The binder covers a long, largely hydrophobic face of a Legionella coiled-coil protein, formed by neighbouring helices and edged by loops and a few charged side chains. The binder is an 88-residue miniprotein that lays its second and third helices along this face.

Target sequence: MPEGLFKCAYDDNPESYIQEIRSDLLVLNENTNANSVQFLASRIARKINVLVCLCQLHEKKIPQSYTASLTIQTLATRQQWLQQLEHKIHSLEEQKQSLARRLTECLKRSPRDDQAILILQKDLGELEKQITLAKETEKKMTS

Starting binder: MSEEKEREELEKKLEKLKKKAKKKKIKSSKDFIKILLDLIELLAKLIKRLKKSDDVEKSEDYKLIYEVLMAMAELLRSYIKFPKEEQK

The two are predicted to dock like this:
């Protein structure tokens, strides 16, 4: 059965979403620039939609007027999460390509800048971990 | 305090926060964030209640949780539209 279309959260722990929203709100409170505000606010909105989805999945007694709105937002939230996740993966892979190119140039340099090489290698390793986690999450959301 | 009375107190808190969000002229984006932080704390209390409420109170808790979430969504939408620069 295609329950994968209604798997709105890869994490069933609402407390973790609450803590993430609290943290994002505290960052917003520190007066970020306009682009950061839009990004963080959108991220908060998506987490709110996940909590709405969990509410609907776990309690069927919500009045129908609320449930109709939740059902539409639940599908949009899952598609938004998938779209954001795919966008994040693409962005990370572009960053990885950029760092890999910079590492290649540093390795061609004579004499070598060992500190720059070490930093780039560390950053590439961190990007690899993030890409792997994001792809595993995407696979779970589409299965 | 009974679980029904506690829920009613949380419901009153929600209505107070909704009133703050609608009736006051918000002068700064930080005012939105302060109300949103109060709403998330209210939500945290409701989620905790949900884990120990009986079936009758769970149904009422879900209704209130939905109302808190919708209030947060509307306030966040207003926050996004609010001018962020110190124009004044």
């Amino acid at each position: 059965m295609p329950e994968g279309l209604f798997k709105c959260a890869y994490d069933d722990n609402p407390e973790s979403y609450i803590q993430e929203i609290r943290s994002d709100l505290l960052v917003l409170n520190e007066n970020t620039n306009a682009n950061s505000v839009q990004f963080l606010a959108s991220r908060i909105a998506r987490k709110i939609n996940v909590l709405v989805c969990l509410c609907q999945l776990h309690e069927k007694k919500i009045p129908q007027s609320y449930t109709a709105s939740l059902t539409i937002q639940t599908l949009a939230t899952r598609q938004q999460w998938l779209q954001q996740l795919e966008h994040k993966i693409h962005s990370l892979e572009e960053q990885k390509q950029s760092l890999a190119r910079r590492l290649t140039e540093c390795l061609k340099r004579s004499p070598r800048d060992d500190q720059a090489i070490l930093i780039l290698q560390k950053d590439l390793g961190e990007l690899e971990k993030q890409i792997t986690l994001a792809k595993e999450t995407e696979k779970k959301m589409t299965s | 305090m009974s679980e029904e009375k506690e829920r009613e107190e949380l419901e009153k808190k929600l209505e107070k926060l909704k009133k703050k969000a609608k009736k006051k002229k918000i002068k700064s984006s930080k005012d939105f964030i302060k109300i949103l932080l109060d709403l998330i704390e209210l939500l945290a209390k409701l989620i905790k209640r949900l884990k120990k409420s009986d079936d009758v109170e769970k149904s009422e808790d879900y209704k209130l949780i939905y109302e808190v979430l919708m209030a947060m969504a509307e306030l966040l939408r207003s926050y996004i539209k609010f001018p962020k620069e110190e124009q004044k």

All the structures and binding outcomes here come from computation, and none has been measured. Each candidate is built from the parent sequence, meaning the best design so far, and compared with it. Mutations are always in the binder.

The first candidate combines L37F and I47T, which on this prediction would make binding much weaker. In the parent, L37 rests against the target's L25 and L26, and I47 against its P14 and I18. The variant cannot be placed reliably on the target. Phenylalanine may crowd the first patch, or the small, polar threonine may leave the second uncovered. Neither is kept.

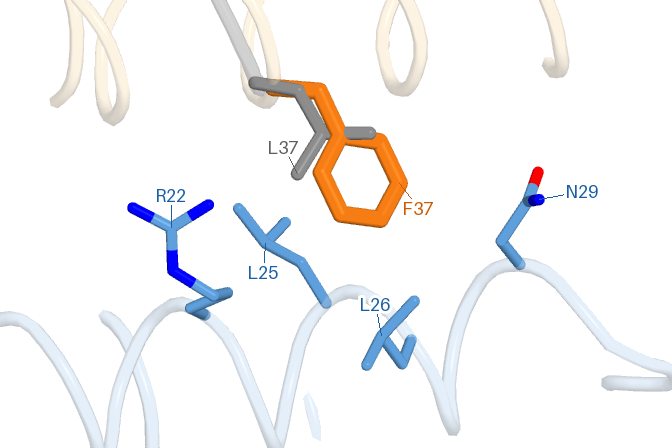
L37F near target R22, L25, L26 and N29, with the old side chain in gray, the new one in orange and target residues in blue. Each close-up shows one of several predicted models, with close polar atoms joined by dashes; a bond that most other predictions lack is treated as absent in the text.

Compared with the parent, a binder carrying Y66W and L69Y shows a large predicted loss of affinity. Binder Y66 originally meets the target's own Y66 and L70, while L69 sits against target L51 and V52. Both replacements are bulkier, and the tyrosine brings a hydroxyl to a greasy surface. Either could be why no convincing complex emerges, and the parent stays.

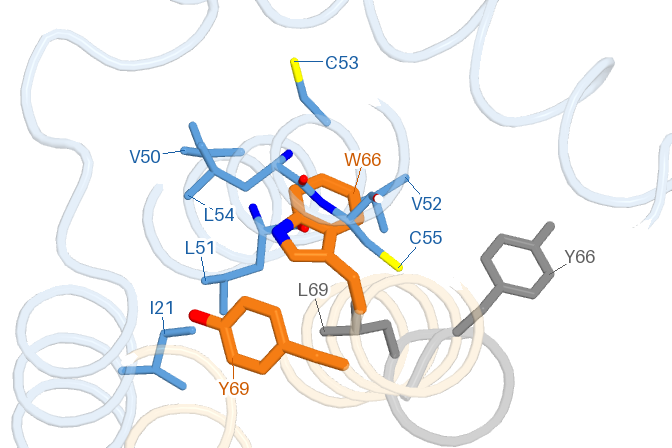
Y66W and L69Y laid onto the earlier design's pose, near target L51, V52, L54 and C55.

For the K63I variant, we'd expect binding to be much stronger than the parent's. The lysine only grazes target K61, whereas isoleucine lies against both E59 and K61. Removing a positive charge beside K61 plausibly helps, as does offering a nonpolar surface to those side chains' carbon stems. Nearby, binder I65 gains target C55, and binder Y66 trades target Y66 for V52. K63I is carried forward.

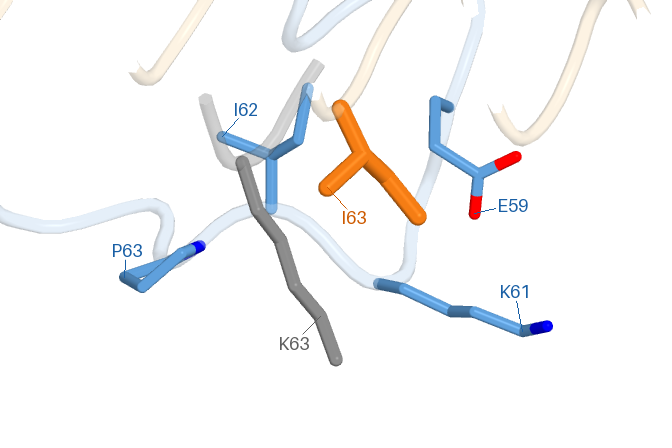
K63I beside target E59, K61, I62 and P63.

Next is K84D, which is predicted to leave binding about the same. Binder K84, in a loop, just brushes target V37, and the aspartate finds no lasting partner. Binder A44 also loses target I18. That a charge reversal matters so little suggests this position is peripheral. The parent keeps its lysine.

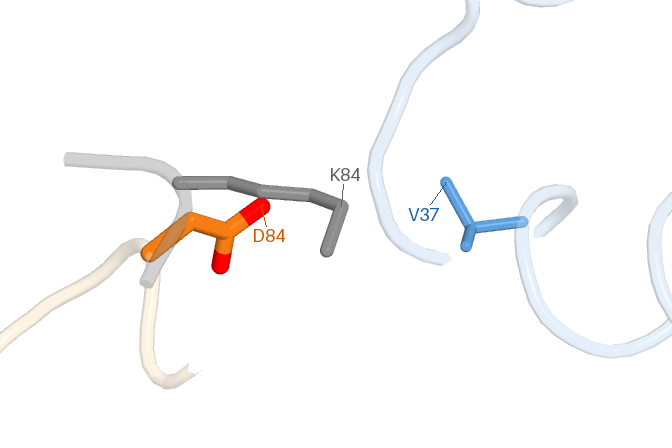
K84D near target V37.

With E41R and I47K, the binder shows a loss of modelled affinity. E41 forms a salt bridge with target R22, while arginine, sharing R22's charge, makes no stable contact. K47 gives up target P14 but keeps I18 and pairs with E15, as binder K51 loses its own bridge to E15. The new ion pair therefore seems merely to replace an old one. Both mutations are dropped.

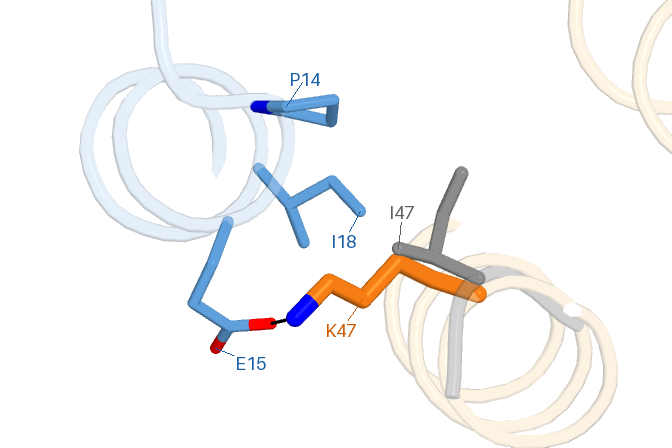
I47K beside target P14, E15 and I18.

We'd expect a candidate with S59H and I65W to bind on par with the parent. Histidine preserves the serine's hydrogen bond to target E59 and leans against that residue too. Tryptophan retains the isoleucine's contact with target C55 and reaches P14. However, binder I63 loses target E59 and binder Y66 loses target P63, so gains and losses may cancel. The parent is unchanged.

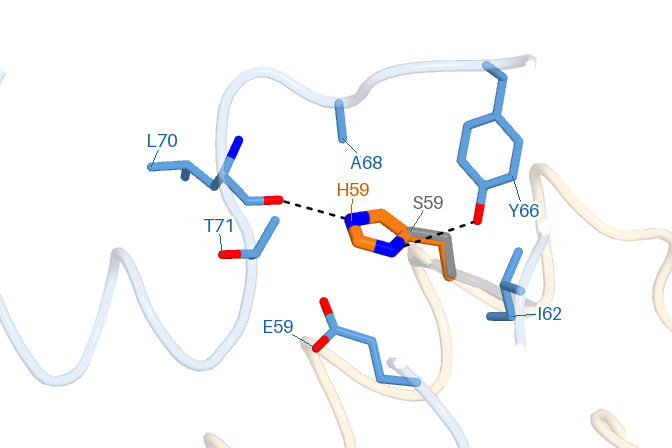
S59H with the old binder laid onto the new pose, near target E59, I62 and Y66.

L36R together with L69Q would, by this prediction, weaken binding greatly. Binder L36 covers target L25, and L69 nestles among target I48, L51 and V52. The variant has no dependable binding mode. Putting charged or polar groups against these hydrocarbon side chains probably costs them their water without supplying a partner, though the two effects can't be separated. Both leucines stay.

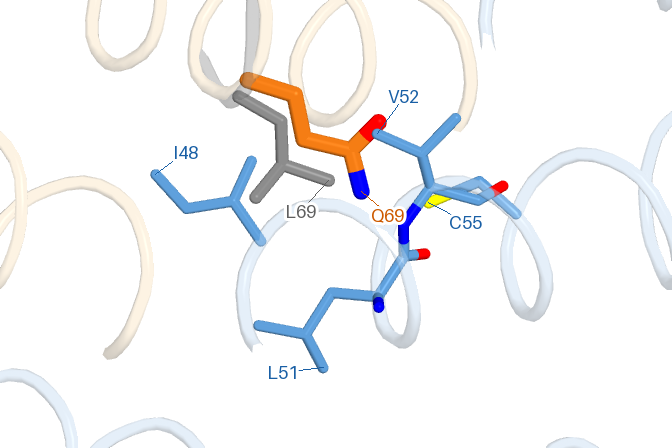
L69Q laid onto the earlier design's pose, near target I48, L51, V52 and C55.

Relative to the parent, the binder carrying I40F and A44V has lower computed affinity. F40 keeps the isoleucine's partners, target I18 and I21, and adds R22 and L25. Yet V44 only skims I18, which the alanine sat against, and binder I33, L37 and I47 lose target L25, L26 and E15, respectively. The added bulk may prop the helix away from the surface. The pair is set aside.

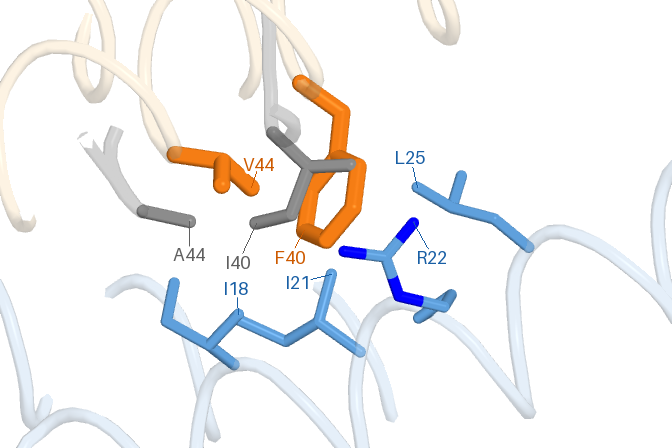
I40F and A44V near target I18, I21, R22 and L25.

For I47F with Q87N, we'd expect stronger binding than the parent's. Phenylalanine holds on to target P14 and I18 and exchanges E15 for L54, a better chemical match for a nonpolar ring. In the binder's tail, Q87 hardly reaches target T32, but N87 settles against it and hydrogen-bonds to its backbone. Binder A44 loses target I18. Either mutation could account for the gain, and both join the parent sequence.

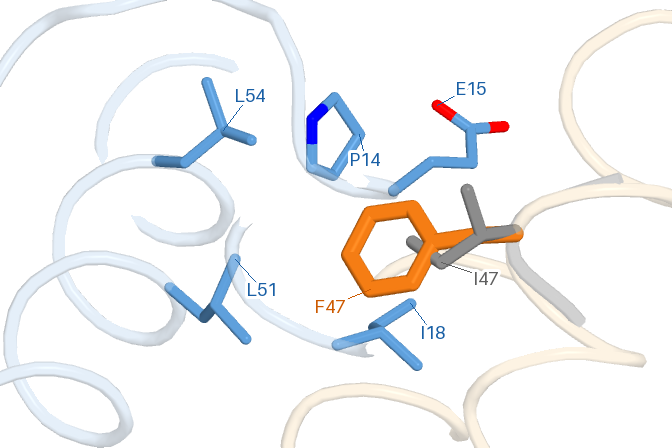
I47F among target P14, E15, I18, L51 and L54.

On this prediction, L69F with the reversion N87Q would make binding far weaker. F69 still touches target L51 and V52 but shifts from I48 to C55, and Q87 lets go of target T32. Binder F47 picks up C55, while binder I65 loses it, Y66 loses target V52, and S59 loses its hydrogen bond to target E59. The ring may be displacing its neighbours, although the reversion could contribute too. Neither is adopted.

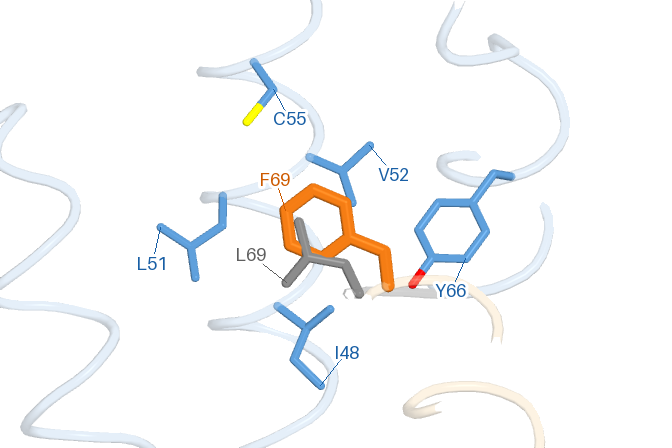
L69F near target I48, L51, V52, C55 and Y66.

The binder carrying I33T and K51Y shows a steep drop in predicted affinity. I33 fits against target L25, L28 and N29, and K51 makes the salt bridge to target E15. Threonine offers less hydrophobic surface and tyrosine lacks the charge, so both ends of this helix's contact strip probably suffer. No trustworthy pose is found, and the parent stands.

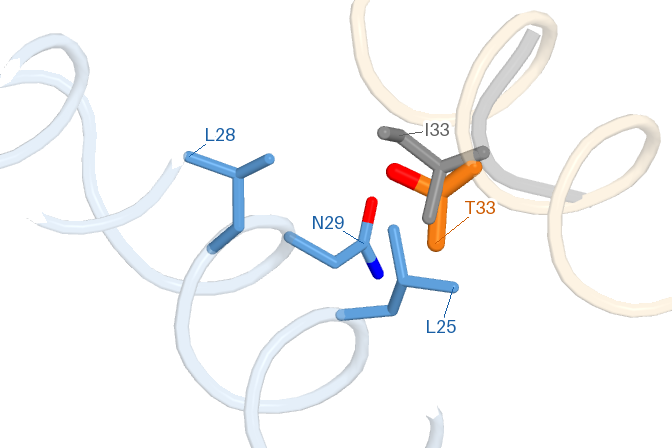
I33T near target L25, L28 and N29.

With L69W and M72F, we'd expect binding to fall well below the parent's. Binder L69 and M72 share target I48, with L69 also covering L51 and V52. The variant fails to dock convincingly. Both new residues are hydrophobic, so shape is the likelier problem, with rigid rings replacing more adaptable aliphatic chains. These are discarded.

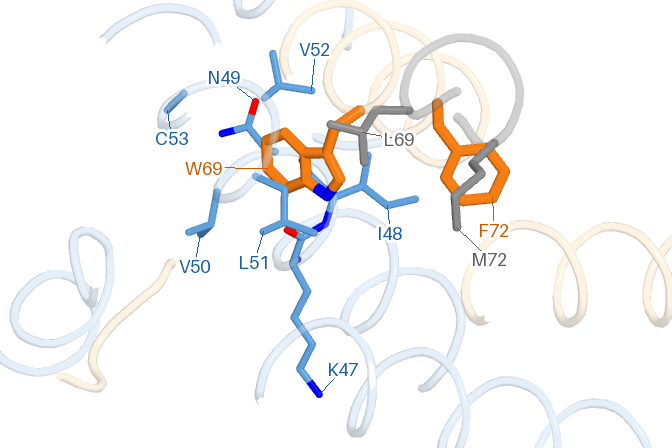
L69W and M72F laid onto the earlier design's pose, near target I48, L51 and V52.

E41D plus Y79V should make no real difference to modelled binding. Aspartate is shorter than glutamate but maintains the salt bridge to target R22. Valine only just reaches target L28 and V37, which the tyrosine lies against. This suggests that charge matters more than length at 41 and that the ring at 79 is dispensable. The parent remains as it is.

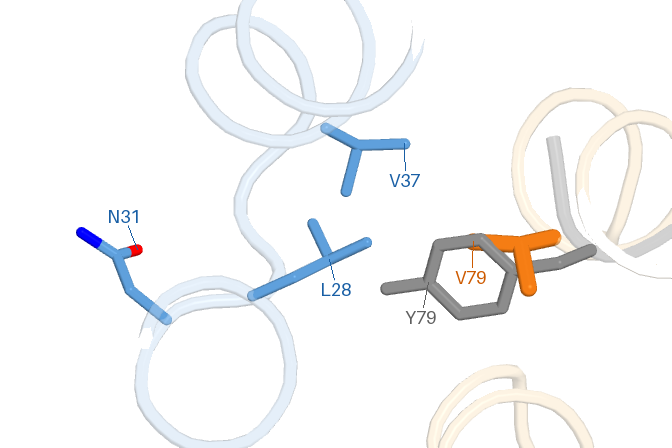
Y79V near target L28, N31 and V37.

Against the parent, the L76Y binder shows a large loss of computed affinity. L76 fits against target A41, I44 and A45, and the small alanines presumably let the helices approach closely. A long, hydroxyl-tipped ring may simply have no room, which would explain why the variant gets no credible placement. Since this is the only mutation, the effect belongs to position 76, and leucine is retained.

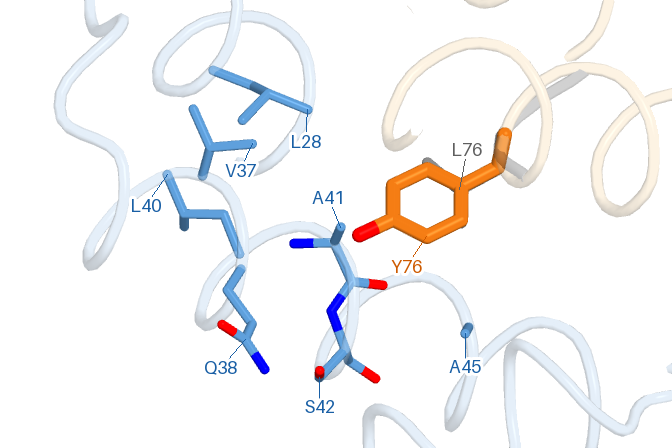
L76Y laid onto the earlier design's pose, near target V37, A41 and A45.

For I40V with Y66F, we'd expect binding to match the parent's. Binder F66 keeps the tyrosine's contacts with target V52, I62, P63 and Y66, so the hydroxyl appears unnecessary. V40 leaves target I18 and I21 and touches R22 instead, and the contacts don't explain why that costs so little. Neither is carried forward.

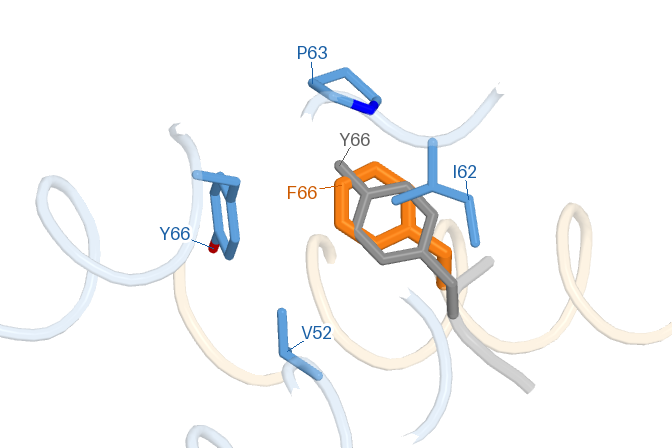
Y66F among target V52, I62, P63 and Y66.

F47K is predicted to make binding weaker. Lysine still meets target P14 and I18 and adds a salt bridge to E15, but loses the ring's contact with L54. Elsewhere, binder M70 gains target A68. With no second mutation involved, this suggests hydrophobic coverage is worth more here than an ion pair, consistent with the earlier candidate containing I47K. Phenylalanine stays.

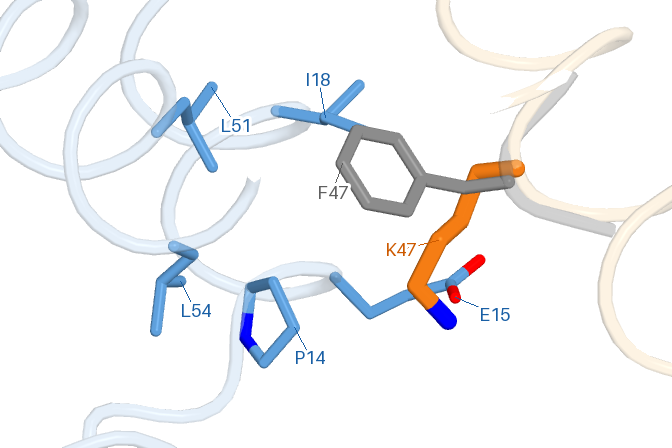
F47K near target P14, E15, I18, L51 and L54.

The best design overall carries I47F, K63I and Q87N. It has a confidently modelled interface and is predicted to bind much more strongly than the starting binder.

Final binder: MSEEKEREELEKKLEKLKKKAKKKKIKSSKDFIKILLDLIELLAKLFKRLKKSDDVEKSEDYILIYEVLMAMAELLRSYIKFPKEENK

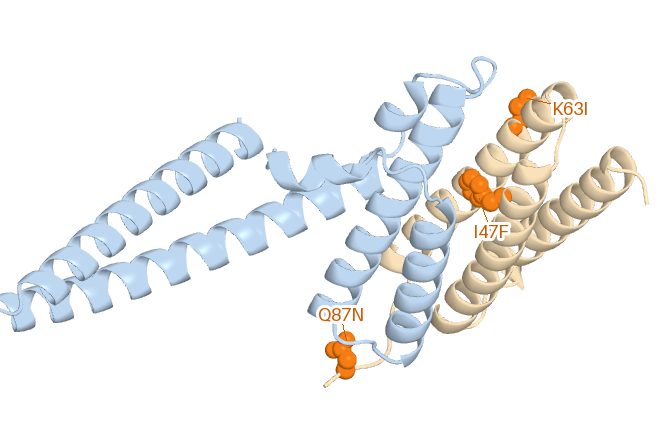
The whole final complex, with the target in pale blue, the binder in pale orange and the side chains that differ from the start as orange spheres.

For this target, the predictions favor medium-sized aliphatic side chains through the middle of the interface. On the binder's second helix, that means I33, L36 and L37 around target L25. On the third, it means L69 and M72 over target I48, and L76 against target A41, I44 and A45. The evidence is cleanest for L76. Every candidate that replaces L69 also fares much worse, though each carries another mutation.

Toward the edges, the predictions favor isoleucine over lysine at binder 63, beside target K61, and phenylalanine over lysine at 47, where the ring spans target P14, I18 and L54. They are consistent with keeping an acid at binder 41 for target R22, lysine at 51 for target E15, and asparagine at 87 for the backbone of target T32. Binder 66 accepts tyrosine or phenylalanine, and 59, 65, 79 and 84 tolerate the changes tried.

The things to avoid are polar or charged groups on the central hydrophobic patches, and larger rings where an aliphatic side chain already fits. An extra contact or salt bridge doesn't guarantee better predicted binding, so check what the neighbouring residues lose in exchange.